Designing a minibinder against a RelE/ParE family toxin

The target is a type II toxin-antitoxin system RelE/ParE family toxin from Burkholderiales.

Target sequence: MSIPVNARVRAVPNFLACLLAARAFMEEQDTASAPSRFKKLQAEVVKARALLSFAPASGRPARFLDAKSGWGQFQSEQARQLARALGMPELRELVLARHVVLYAHSKQDVVLLSMRHERQLAYRLQ

Starting binder sequence: DEEDEEDEEDLEEDEADEKALKMLRKAFEKVLKAFEEKRKGKPKKKIIKILKKVKKTLRKMMGKYPYGGEVMEIMQKLLGLVDEMIDELEQ

All structures and outcomes described here are computed predictions, not measurements.

What does E29→Y do in the binder's first helix? It is predicted to strengthen binding, and becomes the running best. Glutamate lay against target K47; tyrosine keeps that contact and also reaches L51. The ring probably covers this nonpolar patch better, although binder E18 and E70 lose their salt bridges.

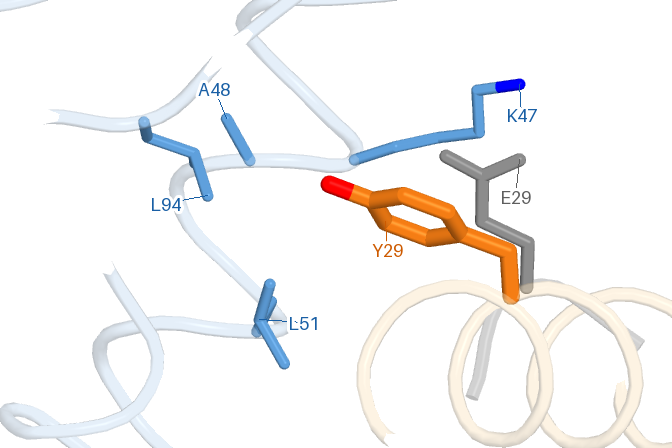
E29→Y beside target K47 and L51, with the old side chain gray, the new one orange and target residues blue. These views use one predicted model apiece and draw its polar contacts as dashes; only those that persist from model to model count as bonds in the text.

How does L21→H fare in the same helix? The prediction is essentially unchanged, so leucine stays. Leucine rested on target S58, while histidine hydrogen-bonds to its backbone and touches G59 and R60. Binder E18 regains its salt bridges, but R25 loses its own bond to target S58, so the changes may cancel.

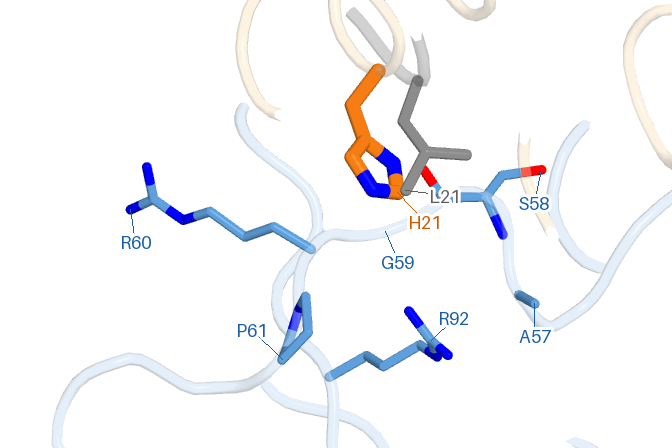
L21→H near target S58, G59 and R60.

What about K77→V/L78→F/E88→G in the third helix? The result is a large predicted loss, with no reliable placement of the binder. K77 and L78 had leaned on target F54, and E88 had hydrogen-bonded to the backbone of target M1. Glycine cannot supply that side-chain bond, but any of the mutations could be responsible.

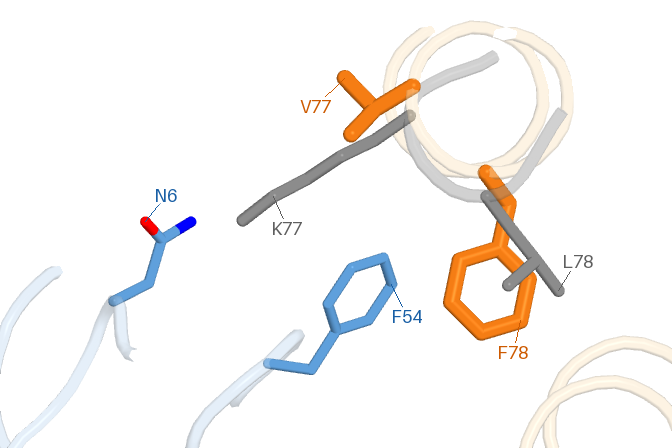
K77→V/L78→F near target N6 and F54, with the variant laid onto the earlier pose.

Can histidine stand in for phenylalanine, as in F28→H? The modelled interaction gets much weaker, and no trustworthy pose emerges. Binder F28 sits among target I3, A50, L51 and F54. A smaller, polar ring is presumably a poor match for such oily surroundings.

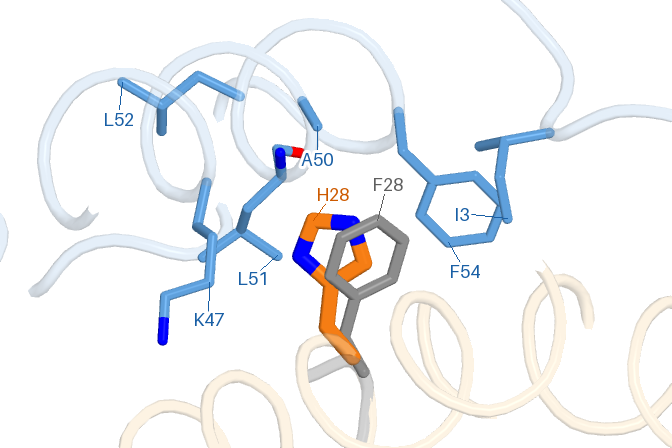
F28→H among target I3, A50, L51 and F54, with the variant laid onto the earlier pose.

Where does E73→Q/L78→Y/L81→I lead in the third helix? It comes out far behind in the prediction. Binder position 73 makes no lasting contact either way, Y78 touches target F54 as leucine did, and I81 keeps target P4 while trading M1 for F54. Binder Y29 also slips off target L51, but these modest changes do not explain so large a drop.

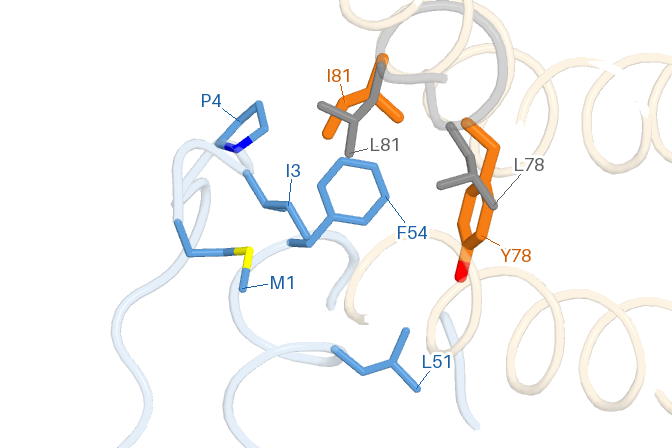
L78→Y/L81→I near target M1, P4 and F54.

Suppose the step is K19→R/Y29→L/E73→A? This is predicted to diminish binding. Binder positions 19 and 73 have no steady hold on the target before or after. L29 still meets target K47 but misses L51, which fits the idea that tyrosine's reach helps, though this step does not isolate it.

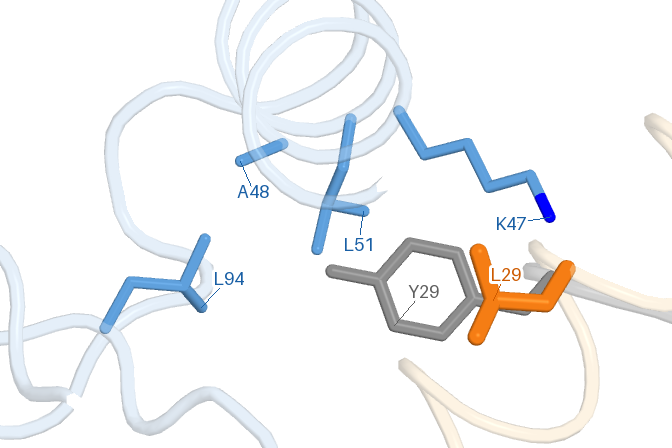
Y29→L beside target K47 and L51.

What comes of F28→L/Y29→W/E88→R? A large predicted loss follows. Tryptophan spreads further than tyrosine, adding target A48 and L96. However, L28 gives up target I3 and A50, and R88 loses the hydrogen bond to the backbone of target M1. The wider coverage apparently cannot make up for the rest.

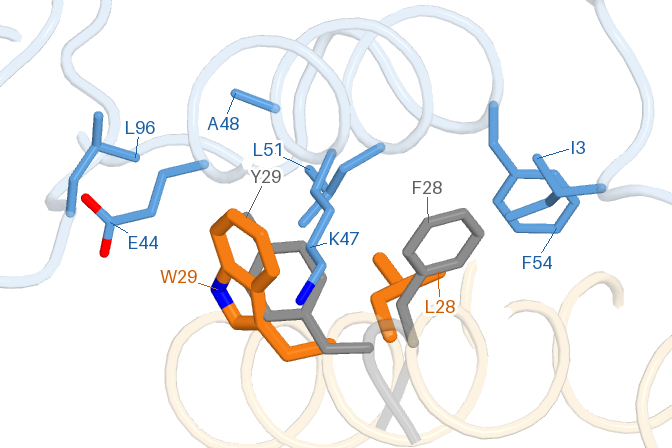
F28→L/Y29→W near target I3, K47, A48, L51, F54 and L96.

How about D14→R/L32→M/M85→L? The modelled interaction gets stronger, and this becomes the running best. Where aspartate had no steady partner, R14 forms a salt bridge with target D66. Flexible M32 adds target I3 to leucine's contacts with K47 and A50, while L85 stays on target M1. The charge pair and the extra packing could both contribute.

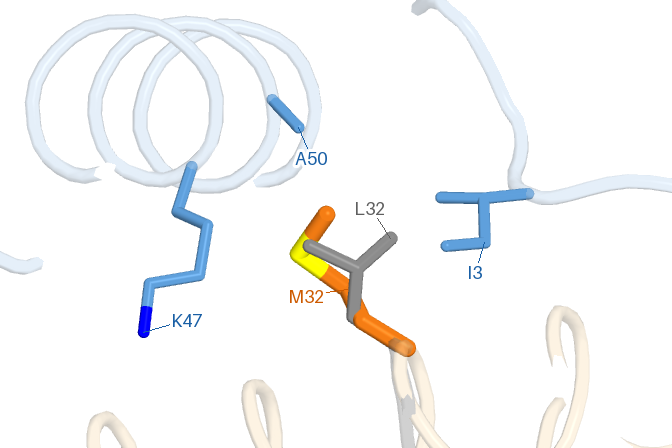
L32→M beside target I3, K47 and A50.

What happens with E18→D/K38→A/L89→V? It is predicted to weaken binding. D18 forms a salt bridge with target R63, where glutamate only grazed R60. A38 drops lysine's faint touch on target M1, binder E84 also leaves M1, and position 89 has no steady contact either way. A looser hold on the target's N-terminus may outweigh the new bridge.

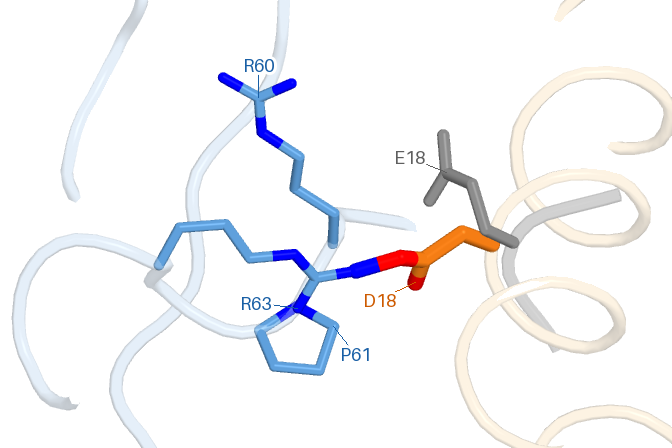
E18→D near target R60 and R63.

What is the effect of F35→G in the first helix? The variant falls far behind in the prediction. Phenylalanine covered target M1, S2 and I3, and glycine holds none of them. The pose shifts, binder F28 and M32 lose target I3, and R14 parts from target D66. This suggests that packing at position 35 steadies the wider interface, though glycine may also loosen the helix.

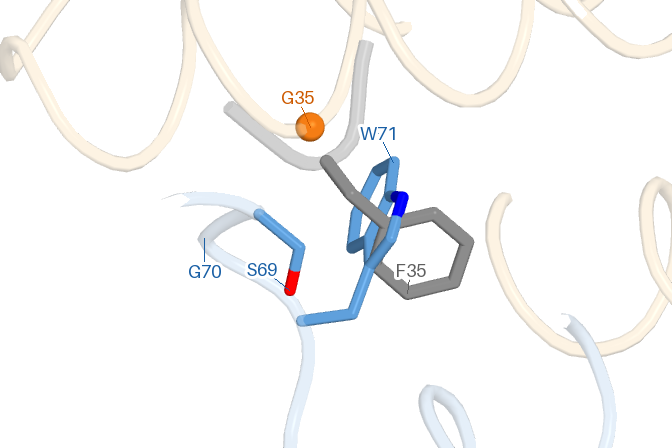
F35→G with target S69, G70 and W71, the old binder laid onto the new pose.

And D4→P/E18→D/R25→Q? Here there is a predicted gain, and the running best takes on all three mutations. Binder position 4 makes no steady contact, and D18 again pairs with target R63. Q25 keeps arginine's contact with target L51, adds L94, and moves its backbone hydrogen bond from target S58 to V95. Since D18 also appeared in a losing step, Q25 is a plausible contributor, but it is never tested alone.

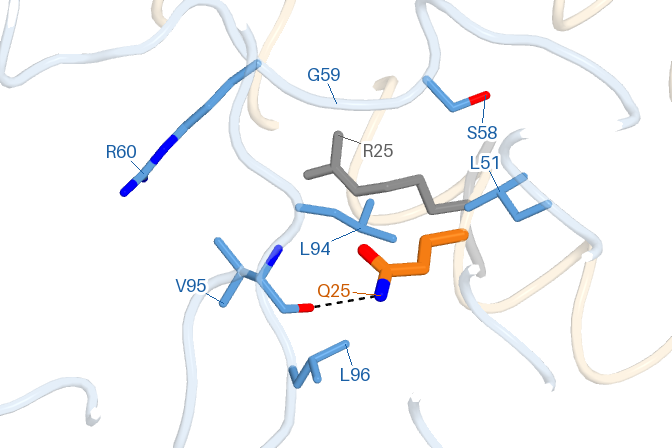
R25→Q near target L51, S58, L94 and V95.

How does the first helix take R14→S/L21→F/F28→A? Binding is predicted to weaken sharply, and the binder finds no dependable pose. Serine lacks the charge that paired with target D66, phenylalanine brings more bulk to the spot beside target S58, and alanine removes the ring next to target F54. That ring's loss is a likely cause, given the histidine result.

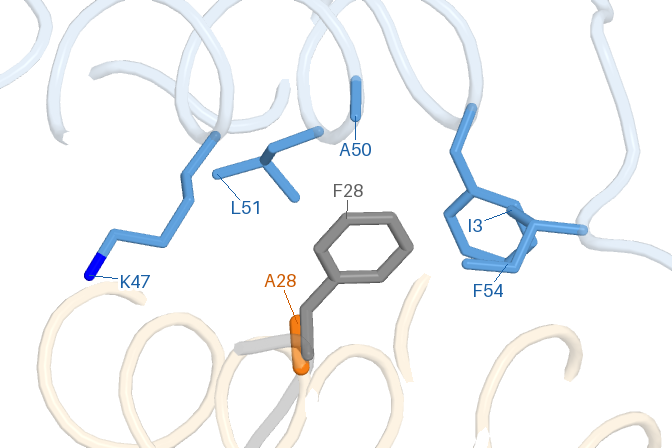
F28→A among target I3, A50, L51 and F54, with the variant laid onto the earlier pose.

Does E70→D, in the third helix, make a difference? The prediction stays about level, and E70 is kept. Both acids touch target A57, and aspartate adds a salt bridge with target R92. Such a bridge may be worth little if water competes for both charges.

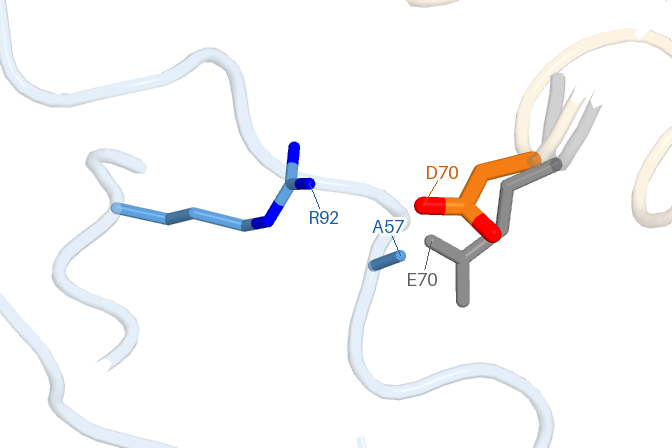
E70→D beside target A57 and R92.

What does F28→L/Y29→W/L78→M bring? The modelled interaction gets far weaker. In a shifted pose, L28 retains only target L51, W29 only target K47, and M78 loses leucine's contact with target F54. Both steps containing L28 and W29 fare badly, and in both, position 28 lets go of target I3 and A50.

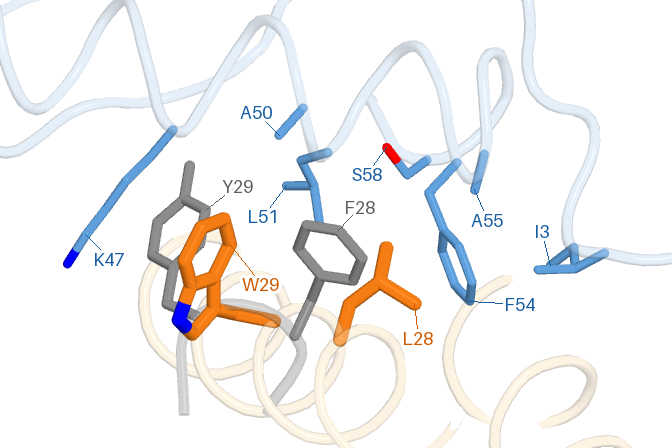
F28→L/Y29→W near target I3, K47, A50, L51 and F54.

What if the step is D18→Q/F35→V/E84→K? Predicted binding hardly moves, and the running best stands. Q18 loses the bridge to target R63, K84 leaves target M1, and binder R14 parts from target D66. Yet V35 still touches target M1 and I3, missing only S2, and binder K38 and L89 move onto M1. A smaller hydrophobic residue seems tolerable at 35, at least in this combination.

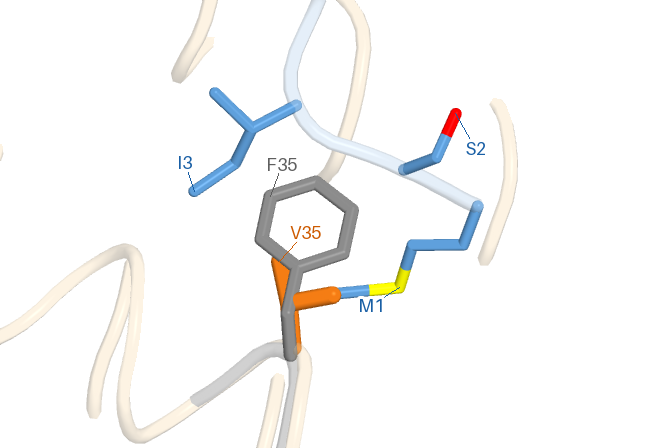
F35→V beside target M1, S2 and I3.

How does F28→I compare? It is predicted to diminish binding greatly. Isoleucine keeps target L51 and F54 and picks up S58, but abandons I3 and A50. The pose shifts, breaking the bridges to target D66 and R63. Being hydrophobic is apparently not enough here; the breadth of the phenyl ring seems to matter.

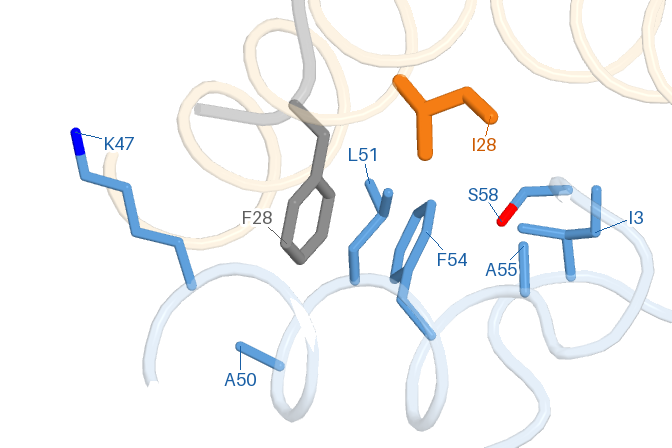
F28→I near target I3, A50, L51, F54 and S58.

What follows from R14→A/F35→A/E88→K? The outcome is a large predicted loss. A14 cannot pair with target D66, A35 retains only target M1, and K88 loses glutamate's hold on M1 and its backbone. Like glycine and unlike valine, alanine at 35 misses target I3, which may matter, though the other mutations could share the blame.

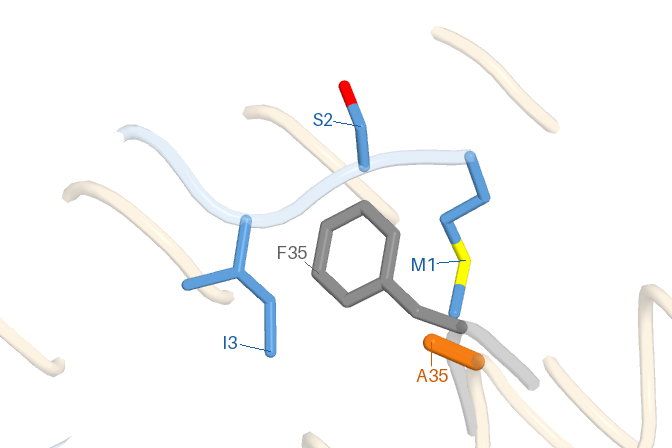
F35→A beside target M1, S2 and I3.

The best design overall carries D4→P/D14→R/E18→D/R25→Q/E29→Y/L32→M/M85→L. It comes out far ahead of the start in the prediction, with a confidently modelled interface.

Final binder sequence: DEEPEEDEEDLEEREADDKALKMLQKAFYKVMKAFEEKRKGKPKKKIIKILKKVKKTLRKMMGKYPYGGEVMEIMQKLLGLVDELIDELEQ

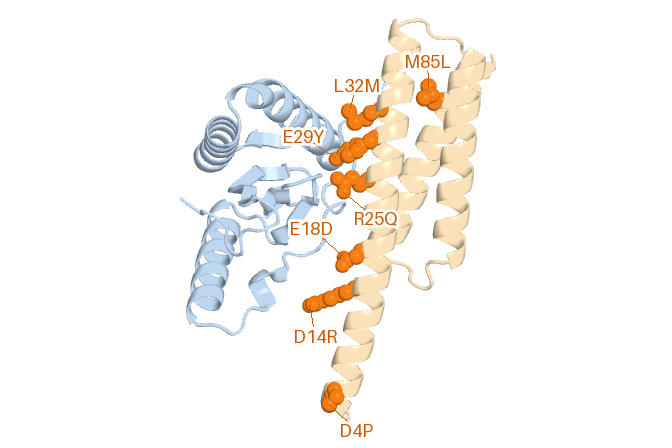
The final complex, with the target pale blue, the binder pale orange and side chains that differ from the start as orange spheres.

The predictions favor a binder that covers the target's N-terminal M1 and I3 and its helical patch of A50, L51 and F54. Phenylalanine at binder position 28 is the clearest preference, since every variant replacing it falls far behind. Position 35 appears to need a hydrophobic side chain that reaches target I3: phenylalanine, or possibly valine. Tyrosine is favored at 29, spanning target K47 and L51. M32, beside target I3, and Q25, bonding to the backbone of target V95, belong to favored combinations.

On the binder's third helix, the predictions support keeping L78 and L81 against target F54, and L85 and E88 against target M1, although these were only changed in groups. Binder R14 and D18 complement target D66 and R63, but salt bridges look secondary, as they can come or go with little predicted effect. The changes to avoid are polar or smaller side chains at 28, glycine or alanine at 35 and, more tentatively, replacing L78 or E88.